Ranking Nanobody Variants Against PhoB

The target is the phosphate regulon transcriptional regulatory protein PhoB from Thermotogae.

Target sequence: MYTILIVEDDKDIREILKTYLKIENFEIVEAESLTSLRNILHQEKNIDILLLDLMLPDGNAVDEIPKIRSSNKDLGIIIISALNADREIILGIESGADDYITKPFNPREVTARVRALLKRIKKEENDKLVFGSLEIYHDSYTVIYKNEPIELTAKEFEILSLLSRNPDKIFSRDQIIDEIWFGDEYITDRVIDVHISMLRSKIGKEWIKTIRNIGYKFNKNAEAMFVPNKEEDNNE

Starting nanobody, numbered sequentially along the chain: EVQLVESGGGLVQPGRSLTLSCAASGFKFSLYQMGWYRQAPGKQRELVAAIQGKSTGYADSVKGRFTISRDNAKNSIYLQMNSLRPEDTALYYCAANDFLRPIIYWGQGTQVTVSS

A model of the two together, with the target as the first chain:
Amino acid sequence: MYTILIVEDDKDIREILKTYLKIENFEIVEAESLTSLRNILHQEKNIDILLLDLMLPDGNAVDEIPKIRSSNKDLGIIIISALNADREIILGIESGADDYITKPFNPREVTARVRALLKRIKKEENDKLVFGSLEIYHDSYTVIYKNEPIELTAKEFEILSLLSRNPDKIFSRDQIIDEIWFGDEYITDRVIDVHISMLRSKIGKEWIKTIRNIGYKFNKNAEAMFVPNKEEDNNE
Amino acid sequence: EVQLVESGGGLVQPGRSLTLSCAASGFKFSLYQMGWYRQAPGKQRELVAAIQGKSTGYADSVKGRFTISRDNAKNSIYLQMNSLRPEDTALYYCAANDFLRPIIYWGQGTQVTVSS
């Protein structure tokens, strides 16, 4: 049984989320403020998913996300917030959240994203791809690069998995949104670019090529000496 | 049995204001996303405003002019429509979205006509 922590000051929103998540047999813990969130996390509760509103009575939670992530590497973090401008969505993702859902929301979409995130976090099957020194374990959401484990968020891993499973295909930003965010209308091209930038900072720029005005592709030959990968990279 | 009853429509001059009301019954009101839709003659029904808890969303065409609100004690939502324009002329529907079943419940609609 998985435990979901809901951090939300609006009683109606908490009740909506609790009602739909309990149908899916999740255990629910509730908090109404940043202070309550901190106390719950300090009590060593087994929390699998955090559903976090940014606008709380004691502050904006966006600055809390890096602190939570640094202490809770395996915690799934989904932001659910009325802040829907690109800037706020991008900032939440850059802070380490796995997903961002804007209000008003479809509660069934929230439960589906929670289940999908849990499946990726807790999956243990060994289904790997190897590209030189880069090893990608799709069932365990694990990346090993040059014999060192690389920590990716679930969304960063999902993008890497999508691209690396189809290394000759160029994925447009819309295709990535459709596959990974299920066509969510509030996820913009900039959100994709932020995830690609974060991913590149973790595994190196050579693994993901930008195809100008088209999209992104995985460079399976990033460490090969015989492939002219310079012709494919017109960005930076 | 789900019932949604709109009221407050009418004929109004451009630039004036009007408040629509919707009384709901037959479901746990606080659990539903509520909204106002409108349908002008010859056009598709479109979302105008939605409310879930305290959170609201608006179509771009009405942002800053229309305000949705809800009163859980009265099982009601409201649409305050300010600075009305002729293009706001439409049949306005109250809607309740039951996400447990993919069903939207609709009221009968209330006509808003903005003309000089």

All structures and outcomes here are computed predictions, and none has been checked by experiment.

1. The first variant carries Gly57Gln in the nanobody's CDR2, where the glycine only grazes Pro104 in a target loop. The edit is predicted to stabilize the complex, and this variant becomes the incumbent, the design on which further edits are made. Gln57 rests against Pro104, probably covering a surface that glycine, with no side chain, leaves mostly open.

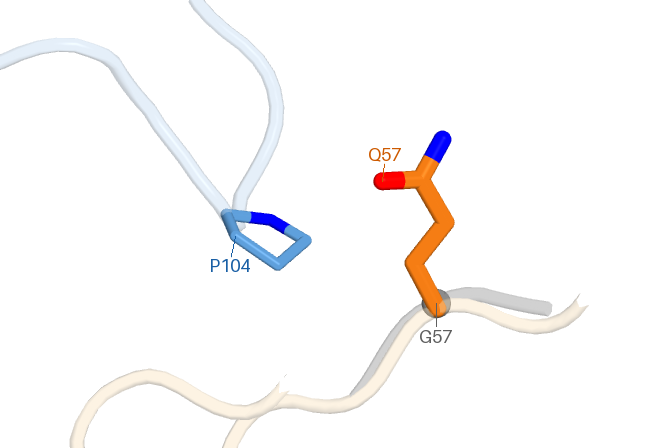
Gly57Gln beside target Pro104, with the old side chain in gray, the new one in orange and target residues in blue. In every panel, a dashed line is a polar contact in that particular model; a bond that most other predictions lack is treated as absent in the text.

2. Ser55Phe replaces a small polar CDR2 residue that lies against Lys103, on a target strand. Predicted affinity decreases, so Ser55 stays. The phenylalanine reaches target Ala82 and Pro104 as well as Lys103, but wider contact need not mean a better fit. The ring may crowd the site or hinder hydration of the lysine.

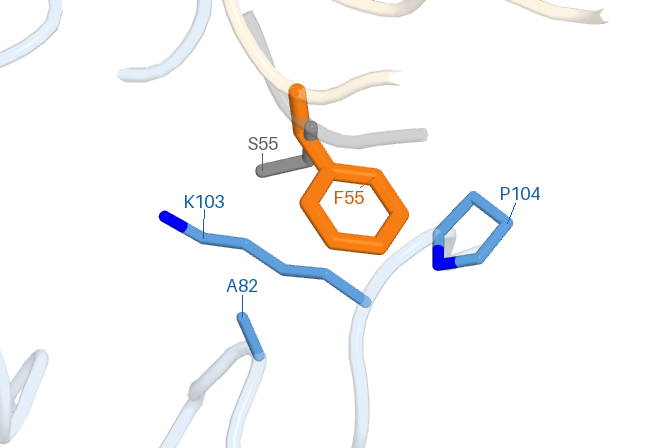
Ser55Phe with target Ala82, Lys103 and Pro104.

3. In CDR3, Phe99Glu alters a residue that nestles among target Tyr20, Asn106 and Pro107 and hydrogen-bonds to Tyr20 through its backbone. The edit is predicted to destabilize the complex severely and is dropped. No reliable binding pose emerges. A likely cause is that glutamate removes an aromatic surface suited to the tyrosine and proline rings and puts a charge in its place.

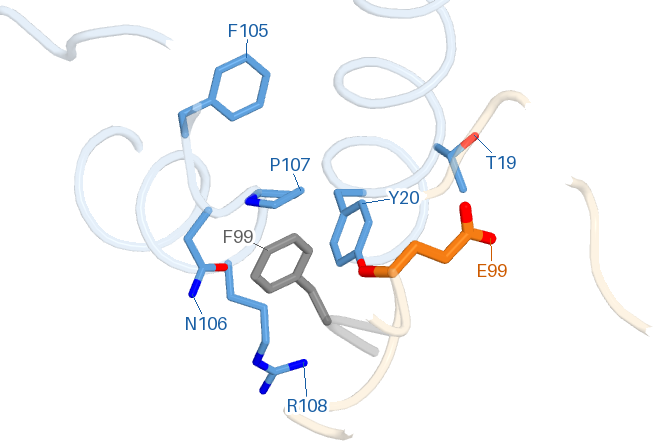
Phe99Glu among target Tyr20, Asn106, Pro107 and their neighbors.

4. Gln52Tyr changes a CDR2 residue that touches Ile13 and Ile16 on a target helix and Pro104 and Phe105 on a target loop. The glutamine also hydrogen-bonds to the Phe105 backbone. Predicted affinity decreases sharply, and the incumbent stands. The variant cannot be placed on the target with confidence, perhaps because a rigid phenol ring cannot match the shape and bonding geometry of the slender amide.

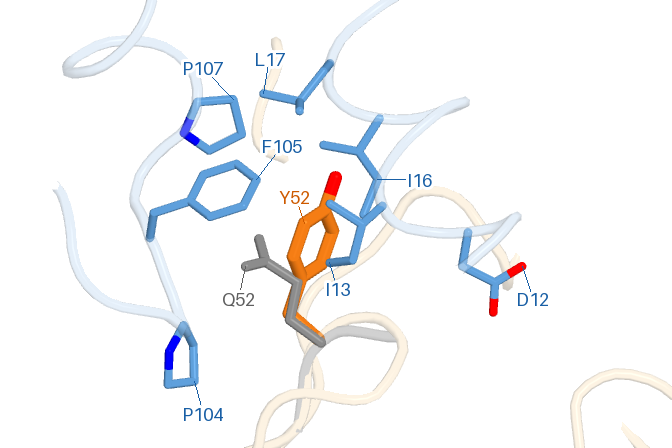
Gln52Tyr overlaid on the incumbent's pose, near target Ile13, Ile16, Pro104 and Phe105.

5. This variant combines Gln52Asn, which shortens the side chain bonded to target Phe105, with Asp98Glu, which lengthens a CDR3 residue in faint contact with target Tyr20. Together they are predicted to destabilize the complex greatly, and neither is kept. The pose is too uncertain to assign contacts. Asparagine may hold its amide too far from Phe105, although the effects of the two edits cannot be separated.

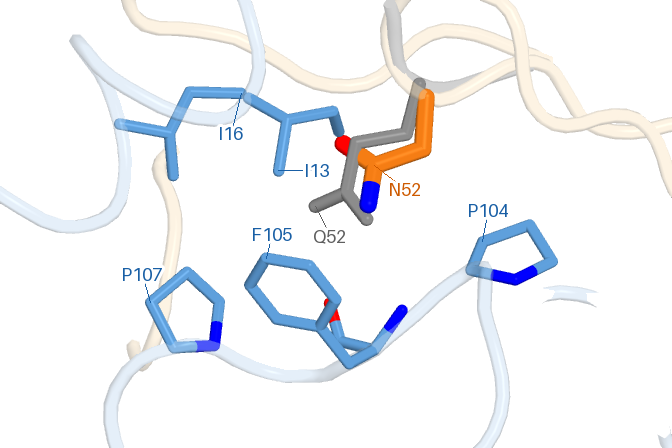
Gln52Asn overlaid on the incumbent's pose, with target Ile13, Ile16, Pro104, Phe105 and Pro107.

6. Ser30Asn is paired with Gln52Ile. Ser30, in CDR1, only brushes target Asp12 and Ile16, whereas Gln52 spans the target's helix and loop. A large decrease in predicted affinity leaves the incumbent in place. There is no dependable pose to inspect. Isoleucine's side chain cannot form the hydrogen bond to target Phe105, which may matter, but Ser30Asn could also contribute.

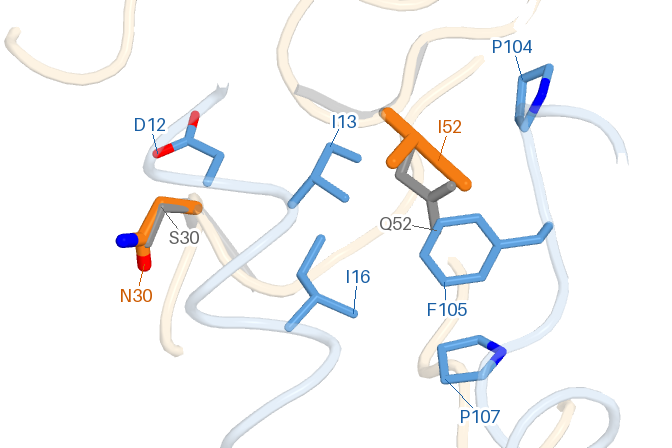
Gln52Ile and Ser30Asn overlaid on the incumbent's pose, near target Asp12, Ile13, Ile16 and Phe105.

7. Gly53Ala adds a methyl group in CDR2, where the glycine lightly touches target Asp10, Asp12 and Ile13. Predicted affinity decreases, and the glycine is retained. Ala53 presses against Ile13, but the neighboring nanobody residue, Lys54, loses its backbone hydrogen bond to Asp10. The methyl group probably shifts the loop, costing more than the new nonpolar contact returns.

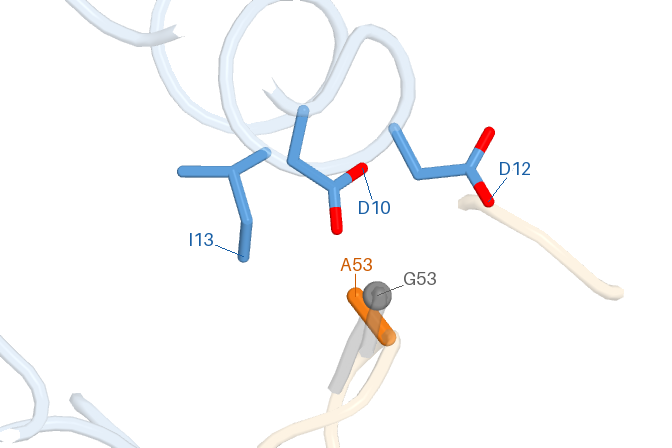
Gly53Ala with target Asp10, Asp12 and Ile13.

8. Gln52Ile now comes with Phe99Val. The glutamine lies between target Ile13, Ile16, Pro104 and Phe105, and the phenylalanine meets target Tyr20, Asn106 and Pro107. The pair is predicted to destabilize the complex strongly and is discarded. No well-defined pose results. Both replacements are shorter and branch close to the backbone, so either or both may fail to fill the original space.

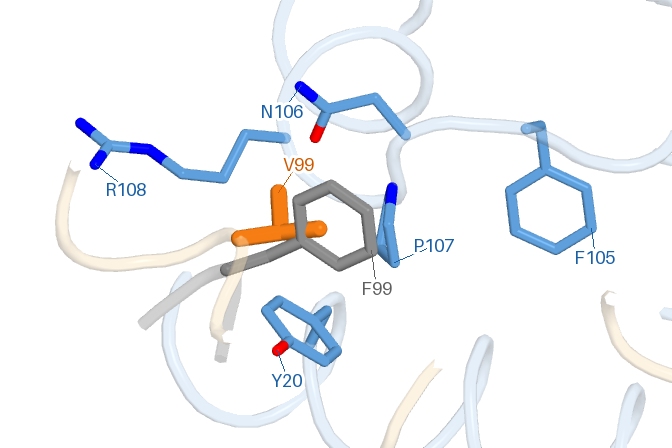
Phe99Val overlaid on the incumbent's pose, near target Tyr20, Asn106 and Pro107.

9. Thr56Val exchanges a hydroxyl for a methyl group on a CDR2 residue that just reaches target Pro104. Predicted affinity is essentially unchanged, and the incumbent keeps Thr56. Valine makes the same marginal contact, which suggests that the hydroxyl matters little here.

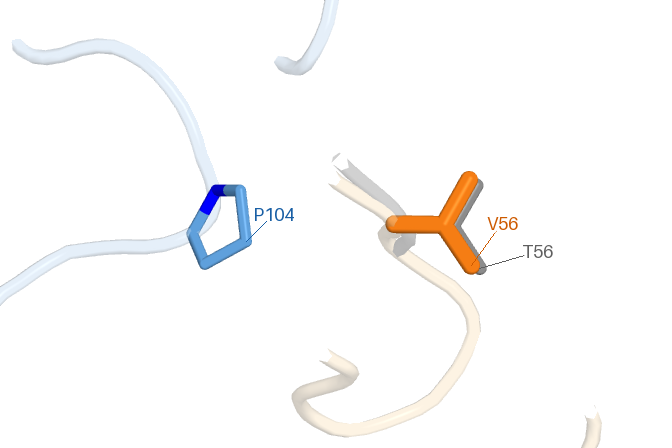
Thr56Val next to target Pro104.

10. In CDR1, Gln33Tyr enlarges a residue that skims target Pro104 and Phe105. The edit is predicted to destabilize the complex and is not carried forward. Tyr33 settles against Pro104, and nanobody Lys28 gains a salt bridge with target Glu15, but nanobody Leu100 loses its backbone hydrogen bond to target Tyr20. These scattered changes suggest that the ring nudges the whole nanobody into a less favorable position.

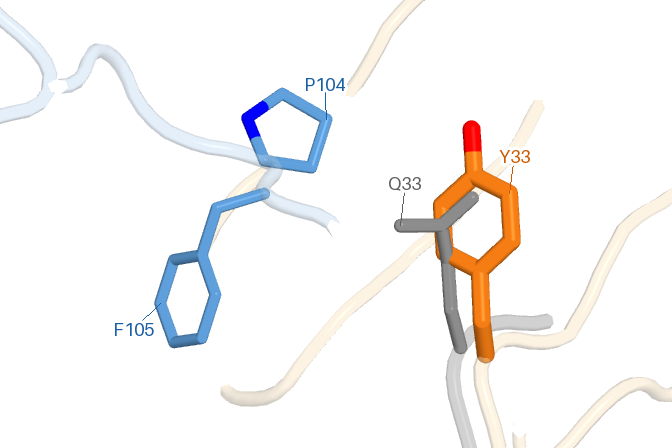
Gln33Tyr with target Pro104 and Phe105.

11. Gly53Ile and Leu100Phe add bulk to two loops. Gly53 has only slight contact with target Asp10, Asp12 and Ile13. Leu100, in CDR3, leans on target Tyr20 and Ile23 and bonds to Tyr20 through its backbone. Predicted affinity decreases steeply, so both edits are dropped. The binding pose is unresolved. Since even alanine is unfavorable at position 53, crowding there is plausible, but the share due to Leu100Phe is unknown.

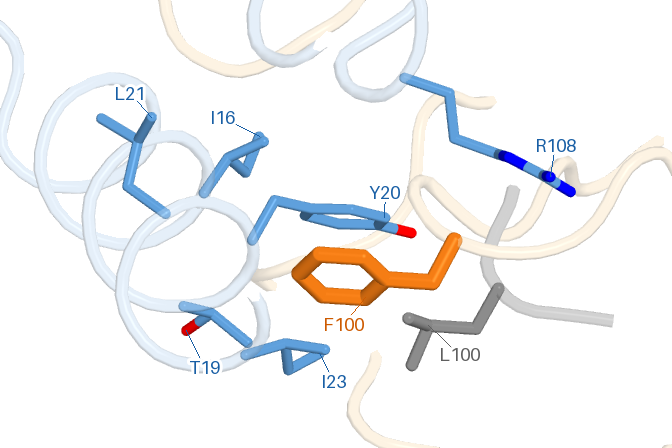
Leu100Phe overlaid on the incumbent's pose, near target Thr19, Tyr20, Ile23 and Arg108.

12. Pro102Trp replaces a CDR3 proline that scarcely reaches Arg108 on a target helix. Predicted affinity increases, making this variant the incumbent. Trp102 lies against Arg108, and elsewhere nanobody Gln33 gains a hydrogen bond to the backbone of target Phe105. Aromatic rings pair well with arginine's flat, positively charged group, so fuller engagement of Arg108 is a likely reason. Removing proline may also let the loop adjust.

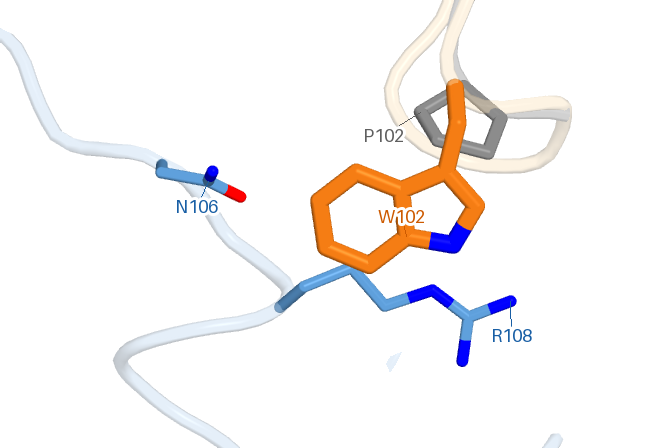
Pro102Trp with target Asn106 and Arg108.

13. Gln52Ile is made alone on the new incumbent, where the glutamine still contacts target Ile13, Ile16, Pro104 and Phe105 and bonds to the Phe105 backbone. It is predicted to destabilize the complex severely, and Gln52 remains. This single edit is enough to leave no trustworthy pose. Despite its nonpolar surroundings, the position apparently needs glutamine's reach, narrow shape and terminal amide, a combination that tyrosine and asparagine also lack.

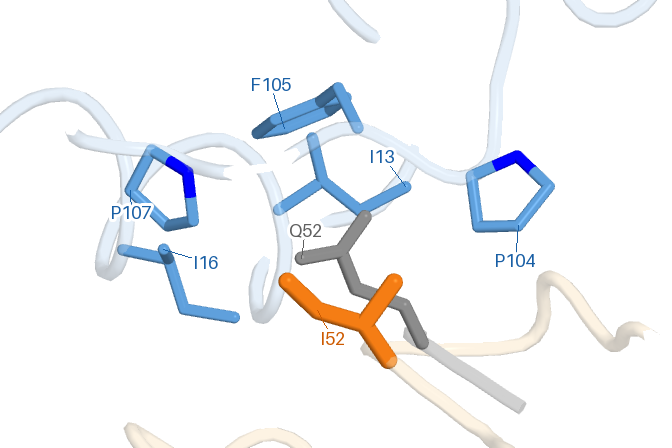
Gln52Ile among target Ile13, Ile16, Pro104, Phe105 and Pro107.

14. Trp102Glu and Ile103Leu alter adjacent CDR3 residues. The tryptophan rests on target Arg108, while the isoleucine has no persistent target contact. The pair is predicted to stabilize the complex, and both edits enter the incumbent. Glu102 forms a salt bridge with Arg108, and Leu103 still makes no lasting contact. Charge pairing may suit the arginine even better than an aromatic ring does, but an indirect contribution from Leu103 cannot be excluded.

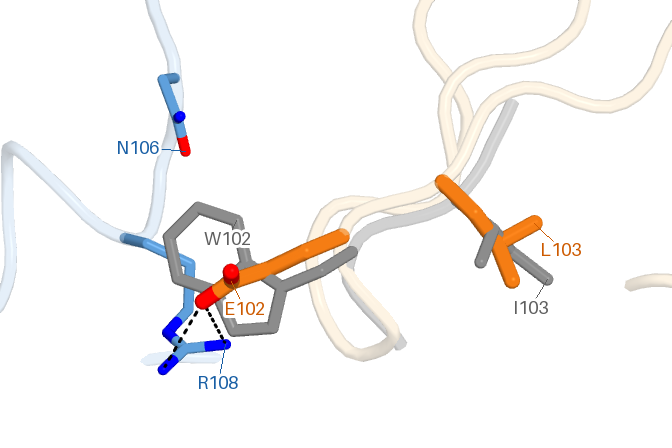
Trp102Glu and Ile103Leu with target Asn106 and Arg108.

Variant 14 is the best design overall, carrying Gly57Gln, Pro102Glu and Ile103Leu relative to the start. Its predicted affinity is far higher than that of the starting nanobody, and its interface is modelled with confidence.

Final sequence: EVQLVESGGGLVQPGRSLTLSCAASGFKFSLYQMGWYRQAPGKQRELVAAIQGKSTQYADSVKGRFTISRDNAKNSIYLQMNSLRPEDTALYYCAANDFLRELIYWGQGTQVTVSS

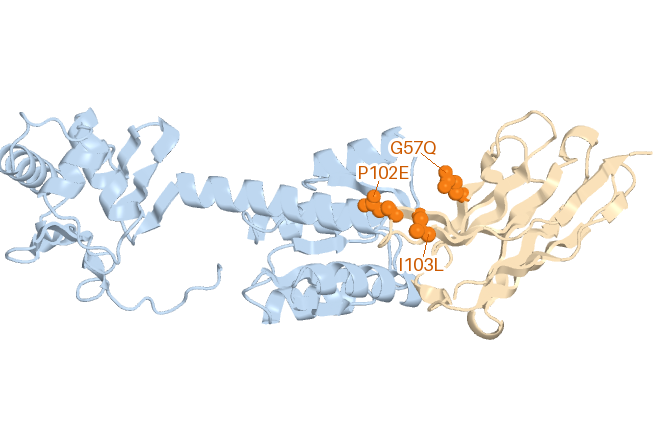
The final complex, with the target in pale blue, the nanobody in pale orange and side chains that differ from the start as orange spheres.

The predictions favor a binder that bridges the target's helical face from Asp12 to Ile23 and its segment from Lys103 to Arg108. Nanobody positions 52 and 99 appear to carry the interface. Position 52 calls for glutamine, which fits between nonpolar residues and bonds to the target's Phe105 backbone, and position 99 favors phenylalanine against target Tyr20 and Pro107. Nanobody Leu31 and Leu100 add nonpolar contact along the helix, while Gln33, Asn72 and the backbones of Lys54, Phe99 and Leu100 supply hydrogen bonds.

Around this core, the predictions favor glutamine at position 57 to cover target Pro104, and a side chain at 102 that engages target Arg108. Tryptophan serves there, and glutamate together with Leu103 ranks higher still. The edits to avoid are replacing Gln52, putting a negative charge at 99, enlarging Gly53, and placing aromatic rings at 33 or 55, where added contact comes with lower predicted affinity.